# Tuning a minibinder against a Bacillales helix-turn-helix protein

The target is a helix-turn-helix domain-containing protein from Bacillales, possibly just one domain of it.

Target sequence: MNIGELIKSRRKELKISASELADFVGVSESTIFRYEKGEIEKMPTTTLEKIAEKLRTTPGHLMGWDEAPEVKNNSFAETIAAHIDDDATEEEIEEILAYIEMRRKLRNNRNK

Its binding site spans several helices and their connecting loops, mixing hydrophobic and charged side chains. The binder is a 63-residue, three-helix miniprotein.

Starting binder: QSKKIVVKIAKEALKKVIKEGLSPEEIIKFFSEVQFKNKDIDDSYFWRSMKLFKKLYKVIASN

Predicted structure:
Amino acid sequence: MNIGELIKSRRKELKISASELADFVGVSESTIFRYEKGEIEKMPTTTLEKIAEKLRTTPGHLMGWDEAPEVKNNSFAETIAAHIDDDATEEEIEEILAYIEMRRKLRNNRNK
Amino acid sequence: QSKKIVVKIAKEALKKVIKEGLSPEEIIKFFSEVQFKNKDIDDSYFWRSMKLFKKLYKVIASN
């Protein structure tokens, strides 16, 4: 679920109209609809904070970030960071991550 | 040229989280501060780098 879908779902859960959210945040109602459709490339971070406040949640939750396992001093995380070249492209990194995920799925199947 | 800044920002965020153990809220603040200091970067690079970092984070958390 992307951030736009999370905003819409949470707003509806709290029975807050797009107009009410727009008024609280200080944007137009059409801007809220665009955000809900995923058109967030120009959303200021201060706007994200206000949306989270009105929806009684956090920016991290809206972005789909769980209270995840601790990565501090994580050796796997250090290995990942060390292998990301400063000149790598977004596409190259995404391909590497997809490969890691595929290998993890194969390993999990072996344990069944 | 501009594609490389997205990866660089995400990598810097990952290194900071490994060293300091940042919460999701602190990570968002880091990305906001990077954007503020780099006014030549439009908001799309902020969101793209956060999206990439989120993918990195999920892979790490799954292992």

All structures and outcomes here come from computation, not from measurement. Each variant is built on the current lead, initially the starting binder, and compared with it. Mutations are always in the binder, and the residues they contact are the target's.

## V7Y + E25Q + W47I + L56E

Binder Val7 rests against target Ala88 through Glu90 and Ile93, while Glu25 hydrogen-bonds to Thr58 and Gly60. Trp47 lies among Ile3, Ile40, Met43 and Leu48, and Leu56 meets Ile84 and Leu97.

Predicted engagement of the target wanes, and the lead stands. No reliable binding mode emerges. Placing a charge against hydrophobic Ile84 and Leu97 is one plausible cost among several.

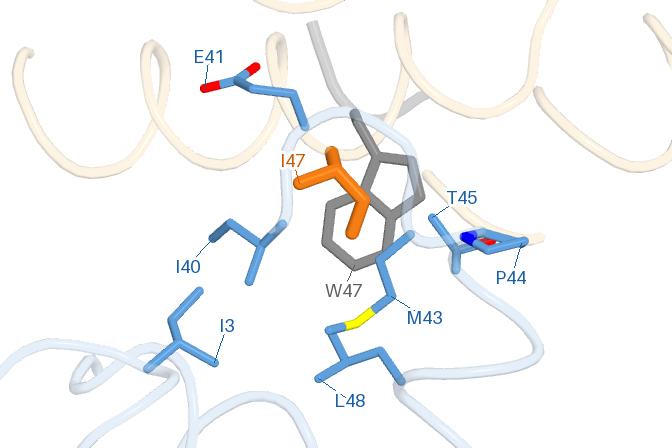
W47I near target Ile3, Ile40, Met43 and Leu48, with the old side chain gray, the new one orange and target residues blue. Dashes in these pictures mark polar contacts in a single prediction; the description keeps to bonds found in a majority of the models.

## I27V + Q35E + I41V + W47M

Binder Ile27 touches target Trp65, while Gln35 and Ile41 lack steady partners. Trp47 fills its hydrophobic patch and hydrogen-bonds to the Ile40 and Met43 backbones.

Predicted affinity improves, making this the current lead. Val27 keeps Trp65, Val41 stays uninvolved, and Glu35 hydrogen-bonds to Thr45's side chain and backbone. Met47 retains much of the patch without tryptophan's hydrogen bonds. The new polar anchor and methionine's flexibility may both help.

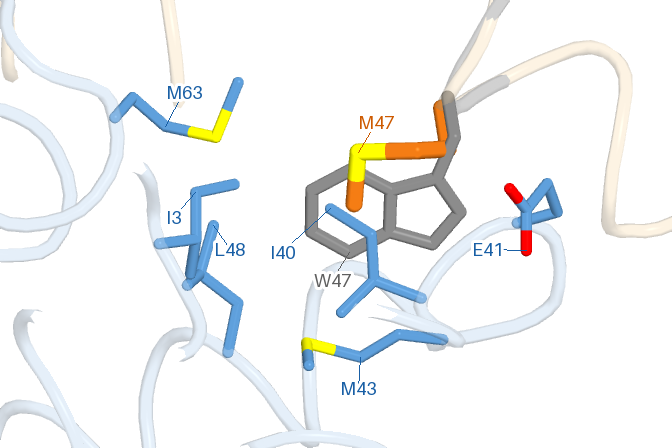
W47M beside target Ile40, Glu41, Met43 and Met63.

## S32R

Binder Ser32 sits against target Thr45.

With S32R, the binder is expected to track the current lead closely, so the mutation is set aside. Arg32 reaches Thr46 and forms a salt bridge with Glu49, perhaps earning only enough to repay the cost of ordering and desolvating it.

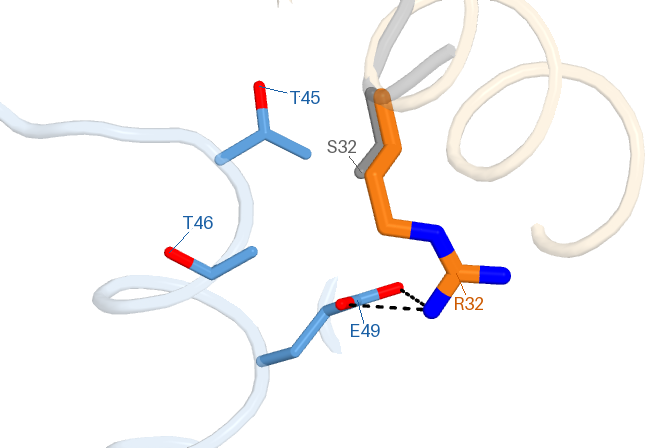
S32R with target Thr45, Thr46 and Glu49.

## K55N + Y57L

Binder Lys55 pairs with target Glu94. Tyr57 contacts Ala68 and Val71 and hydrogen-bonds to Pro69's backbone.

Modelled engagement falls sharply, and the lead is unchanged. The placement is uncertain, but asparagine lacks lysine's charge and leucine lacks tyrosine's hydroxyl, so either loss could matter.

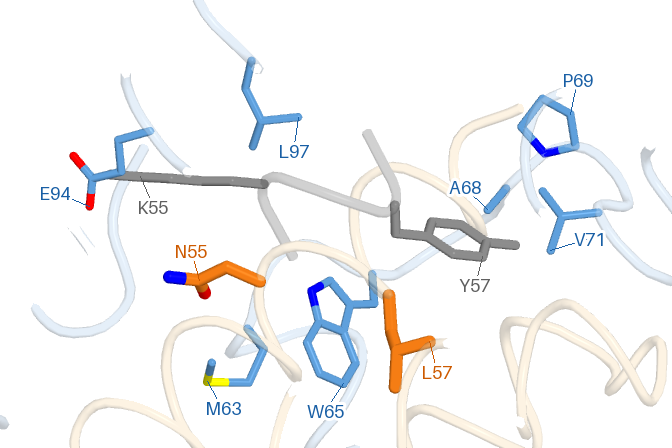
K55N + Y57L laid onto the earlier design's pose, near target Ala68, Pro69, Val71 and Glu94.

## K11R + E25R

Binder Lys11 bonds to the target's Ile84 backbone and pairs with Asp86. Glu25 hydrogen-bonds to Thr58 and the Gly60 backbone.

Computed affinity drops, and neither mutation is kept. No dependable pose results. K11R preserves charge, whereas E25R replaces a hydrogen-bond acceptor with a bulky donor, making it the likelier, though unproven, cause.

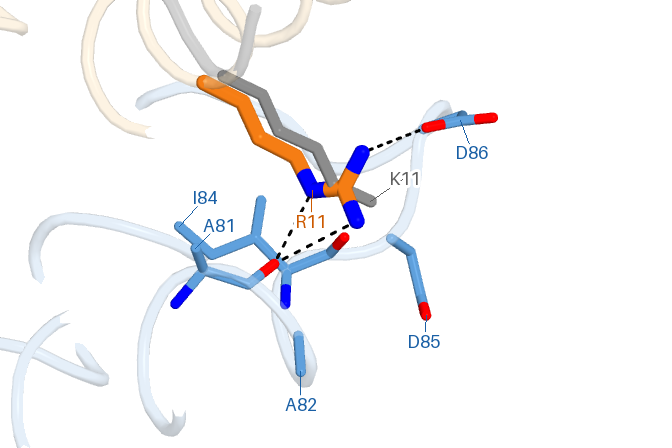
K11R beside target Ile84, Asp85 and Asp86.

## I60V

Binder Ile60 nestles among target Val71, Phe76, Ala77 and Ile80.

The valine version should, by prediction, roughly match the current lead, which stays. Val60 keeps only Ala77 and Ile80, while binder Val59 gains a backbone hydrogen bond to Arg104. Isoleucine's extra carbon appears dispensable.

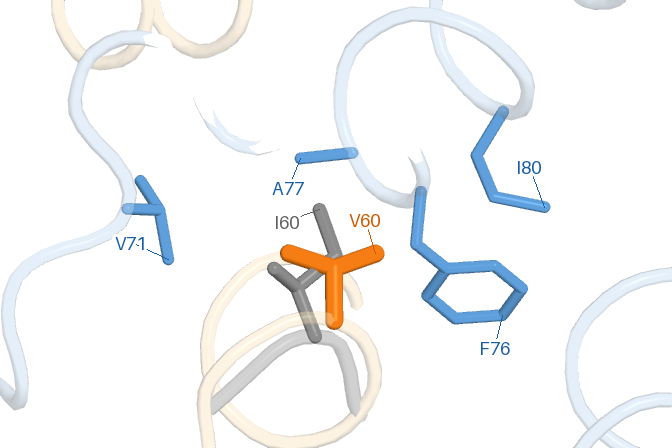
I60V among target Val71, Phe76, Ala77 and Ile80.

## I28P + D42R + R48Y

Binder Ile28 contacts target Pro59 and Trp65, Asp42 grazes Lys42, and Arg48 pairs with Glu90.

Predicted engagement weakens greatly, and the variant is dropped. No credible complex appears. Proline may distort the second helix, Arg42 could repel target Lys42, and tyrosine cannot form a salt bridge.

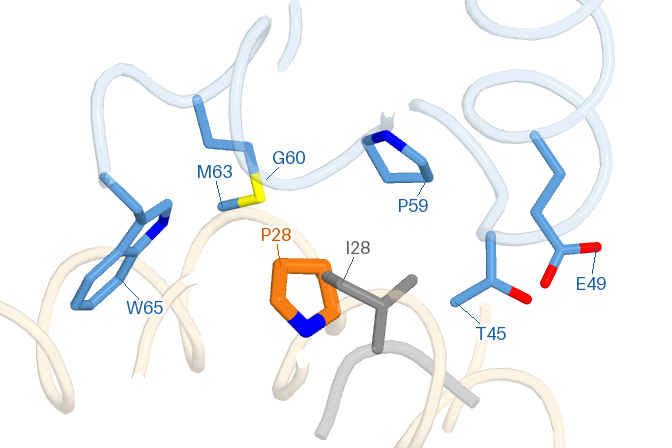
I28P near target Pro59, Met63 and Trp65.

## I28F

Binder Ile28 lies against target Pro59 and Trp65.

Modelled affinity rises, and this becomes the current lead. Phe28 leaves Trp65 but spreads across Thr45, Leu48, Glu49, Pro59 and Met63, while binder Phe46 gains Pro44 and Thr45. This mutation alone is responsible, probably because the ring fills a hollow that isoleucine only partly occupies.

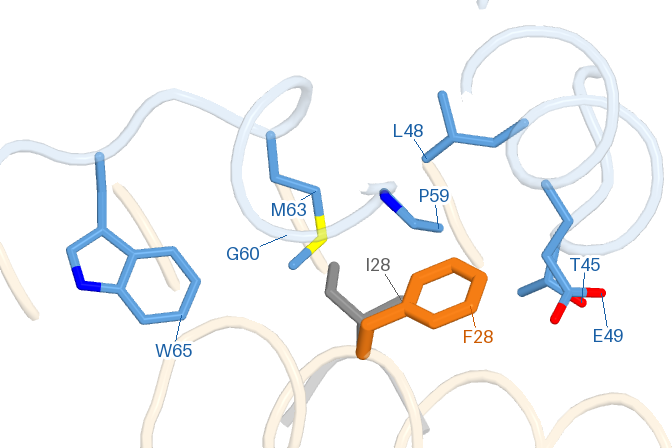
I28F with target Thr45, Leu48, Glu49, Pro59 and Met63.

## K4H + F46L

Binder Lys4 touches target Asp87, and Phe46 covers Pro44, Thr45, Leu48 and Met63.

With these mutations, the binder is predicted to underperform the current lead, which remains. His4 adds a hydrogen bond to Asp87's backbone, but Leu46 retains only Thr45, and binder Phe28 loses Met63. Thinner hydrophobic packing may outweigh the new bond.

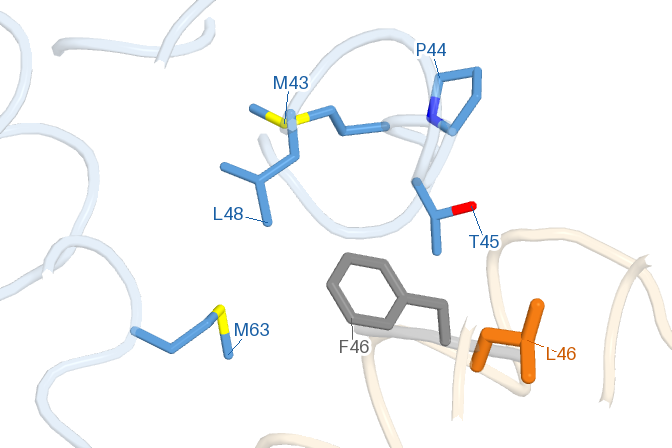
F46L beside target Pro44, Thr45, Leu48 and Met63.

## V27I + F28M + M47W + K51L

Binder Val27 touches target Trp65, and Phe28 occupies the Leu48–Pro59 hollow. Met47 meets Ile3, Ile40, Glu41 and Met43, while Lys51 contacts Ile40 and pairs with Glu41.

Computed engagement declines steeply, so the lead holds. Ile27 keeps Trp65 and Trp47 recovers its original contacts. However, Met28 loses Thr45, Leu48 and Glu49, Leu51 merely brushes Met63, and binder Glu35 loses its bond to Thr45's backbone. These losses probably outweigh anything tryptophan restores.

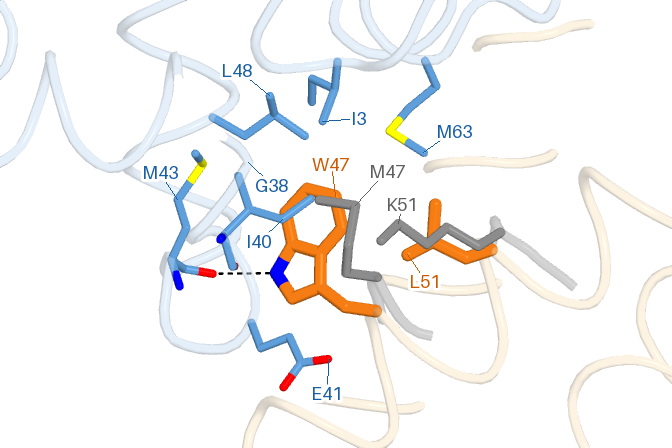
M47W + K51L near target Ile40, Glu41, Met43 and Met63.

## V7T + F46L + M47N

Binder Val7 contacts the target around Ile93, Phe46 around Leu48, and Met47 around Ile40.

Predicted affinity is much reduced, and the variant is discarded. It cannot be placed with confidence. Two hydrophobic positions turn polar and another shrinks, plausibly weakening several patches at once.

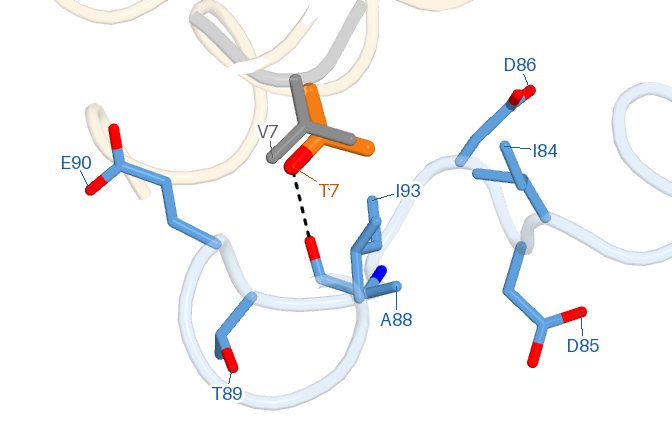
V7T beside target Ala88, Thr89, Glu90 and Ile93.

## F31D + K54H + N63Y

Binder Phe31 skims target Thr45. Lys54 lies against Trp65 and bonds to Met63's backbone, and Asn63 touches Phe76.

This combination is expected to bind less well than the current lead and is not adopted. His54 hydrogen-bonds to Trp65 and Tyr63 reaches Ile100, Arg104 and Arg107, but Asp31 has no steady partner, and binder Ile18 loses its backbone bond to Asn73. Replacing phenylalanine with a charge might also unsettle the binder's fold.

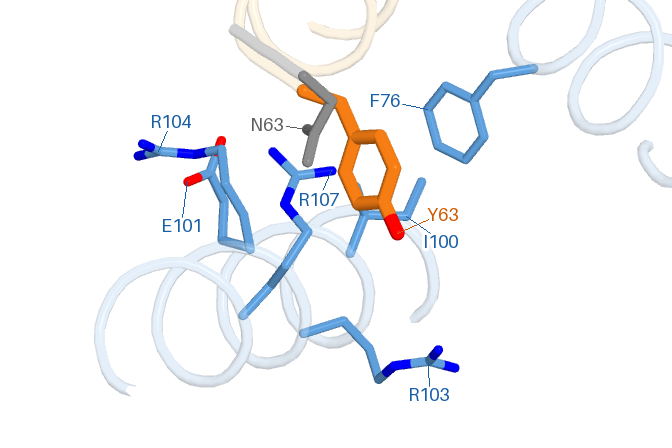
N63Y with target Phe76, Ile100, Arg104 and Arg107.

## K3E + K15L + S32R

Binder Lys3 has no steady partner, Lys15 lightly touches target Ala81, and Ser32 meets Thr45.

Modelled engagement strengthens, giving a new lead. Leu15 settles against Ala81 and Arg32 pairs with Glu49, although Glu3 sits near the like-charged Glu90. Since S32R alone changed little earlier, leucine's hydrophobic contact is an attractive explanation, but it is not tested separately.

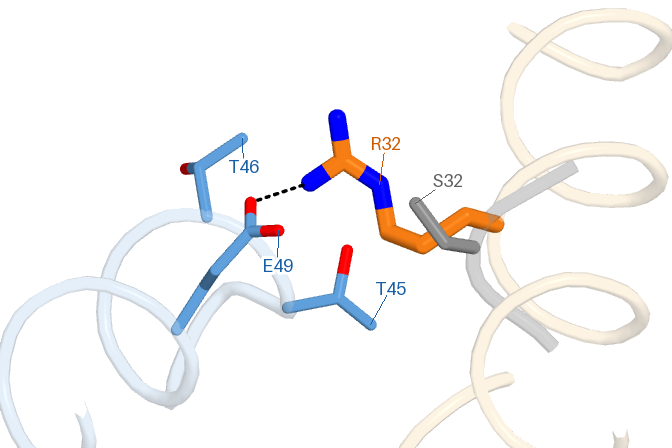
S32R near target Thr45, Thr46 and Glu49.

## E35W + M50I + Y57E + I60W

Binder Glu35 hydrogen-bonds to target Thr45, and Met50 to Trp65 through its backbone. Tyr57 holds the Ala68–Val71 loop, and Ile60 contacts Ala77 and Ile80.

Computed affinity plunges, leaving the lead in place. No trustworthy pose is found. Losing Glu35's carboxylate and Tyr57's ring, or crowding position 60, could each contribute.

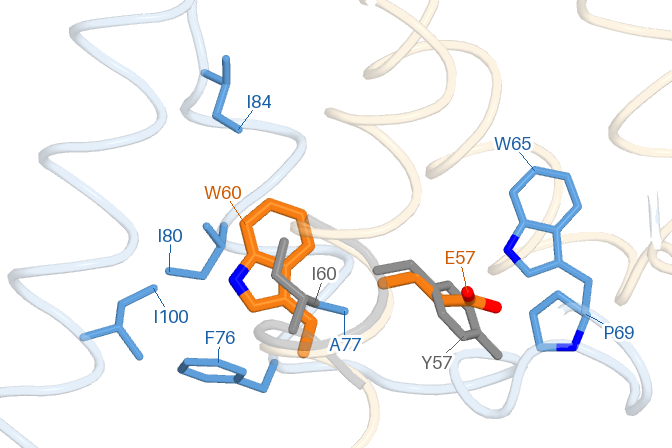
I60W + Y57E near target Trp65, Pro69, Ala77 and Ile80.

## M47Y

In the current lead, binder Met47 touches target Ile40, Glu41 and Met63.

With tyrosine here, the binder is predicted to fall far behind, so methionine stays. Tyr47 gains Ile3 and Met43, including a hydrogen bond to the latter's backbone, but leaves Met63, and binder Met50 loses its bond to Trp65. These contacts hardly explain so large a drop, though the rigid ring may shift neighboring packing.

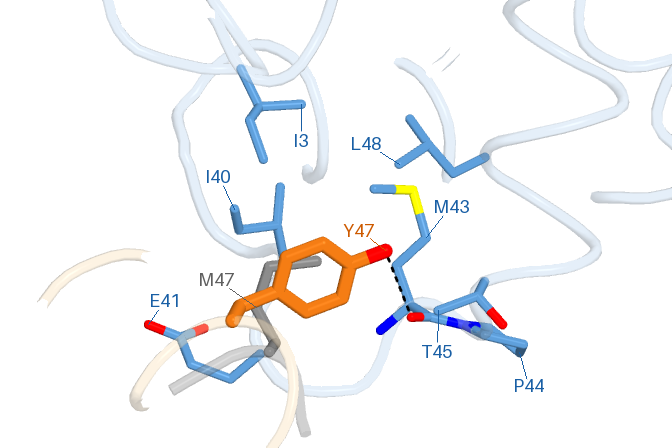
M47Y among target Ile3, Ile40, Glu41 and Met43.

## F28A + I60H

Binder Phe28 covers target Thr45, Leu48, Glu49 and Pro59, while Ile60 meets Ala77 and Ile80.

Predicted engagement fades markedly, and neither mutation survives. The binding mode is unresolved. Alanine would presumably leave the hollow empty, while histidine brings polarity to a hydrophobic patch.

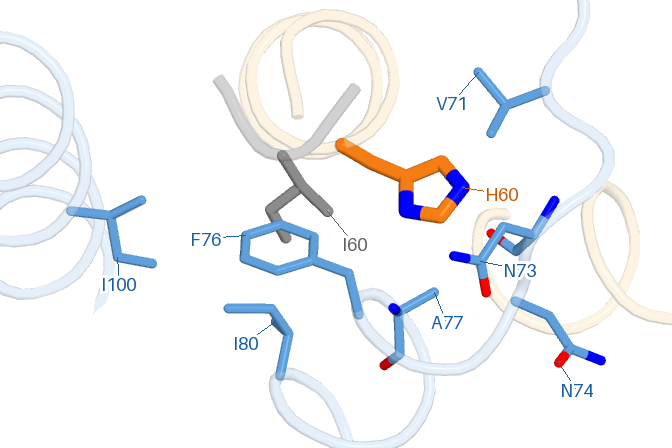
I60H near target Phe76, Ala77 and Ile80.

## K39P + I60V

Binder Lys39 lies in a loop without steady target contacts, and Ile60 touches target Ala77 and Ile80.

Modelled affinity increases, and both mutations enter the lead. Val60 keeps the same partners, Pro39 has none, and binder Leu56 gains Ile84. I60V alone made little difference in an earlier lead, so proline stiffening the loop is a reasonable guess.

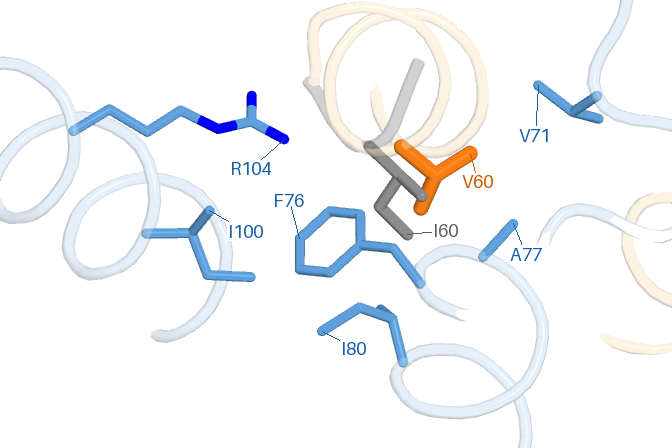
I60V with target Phe76, Ala77 and Ile80.

## E25D + F28K + R48M + K55N

Binder Glu25 bonds to target Thr58 and Gly60, and Phe28 fills the neighboring hollow. Arg48 and Lys55 pair with Glu90 and Glu94, respectively.

This set is expected to trail the current lead badly and is rejected. No convincing pose emerges. It shortens a hydrogen-bonding side chain, puts charge at a largely hydrophobic spot and removes salt-bridging groups, so the blame cannot be assigned.

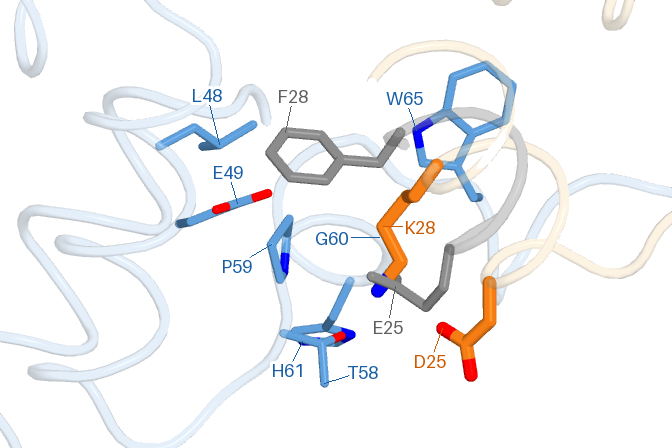
F28K + E25D near target Leu48, Thr58, Pro59 and Gly60.

## S2P + I9L

Binder Ser2 and Ile9, both in the first helix, make no steady target contacts.

Predicted engagement intensifies, and this becomes the current lead. Neither new residue holds the target, so contacts offer no explanation. Proline suits a helix's start and leucine favors helices, which might steady the binder.

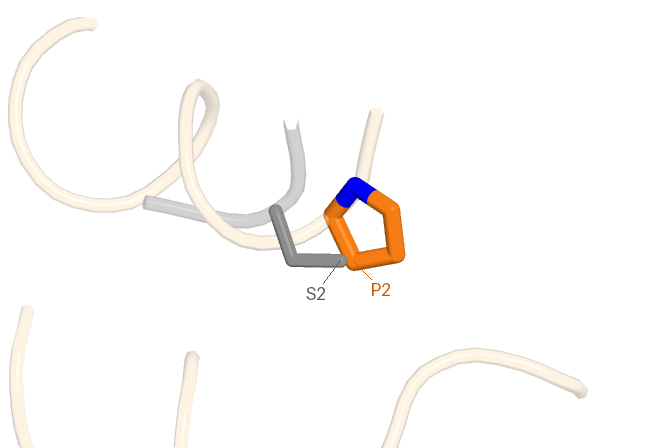
S2P, with no target residue close enough to be drawn.

## What the predictions favor

That last variant is the best overall, with a confidently modelled interface and far better predicted binding than the start. It carries S2P + K3E + I9L + K15L + I27V + I28F + S32R + Q35E + K39P + I41V + W47M + I60V.

Final binder: QPEKIVVKLAKEALLKVIKEGLSPEEVFKFFREVEFKNPDVDDSYFMRSMKLFKKLYKVVASN

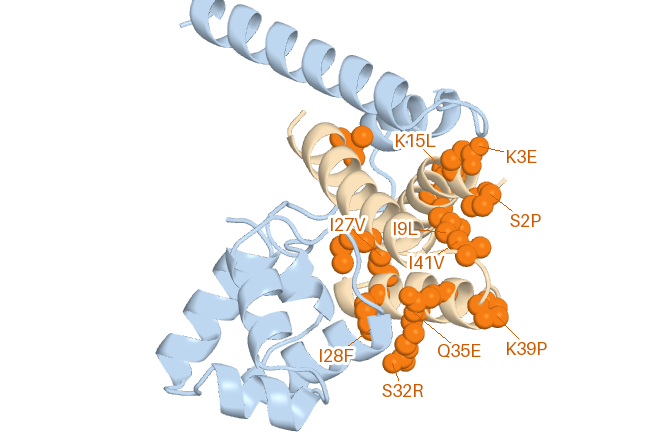
The whole final complex, with the target pale blue, the binder pale orange and side chains that differ from the start as orange spheres.

The predictions favor well-fitted hydrophobic side chains. The clearest evidence supports phenylalanine at binder position 28, against target Leu48 and Pro59, and methionine over tyrosine at 47, beside Ile40. Valine or isoleucine suits position 60, against Ala77 and Ile80. Binder Val7, Leu15 and Leu56 cover target Ile93, Ala81 and Leu97, respectively, while Val27, Phe31 and Phe53 gather around Trp65.

Polar contacts complete the favored interface, although their individual worth is less certain. Binder Glu25 and Glu35 hydrogen-bond to target Thr58 and Thr45, and Tyr57 to Pro69's backbone. Binder Lys11, Arg32, Arg48 and Lys55 pair with target Asp86, Glu49, Glu90 and Glu94, respectively.

Mostly through combined mutations, the predictions argue against putting polar groups on the hydrophobic patches, shrinking binder Phe28 or Phe46, crowding position 60, placing proline mid-helix and stripping away existing salt bridges.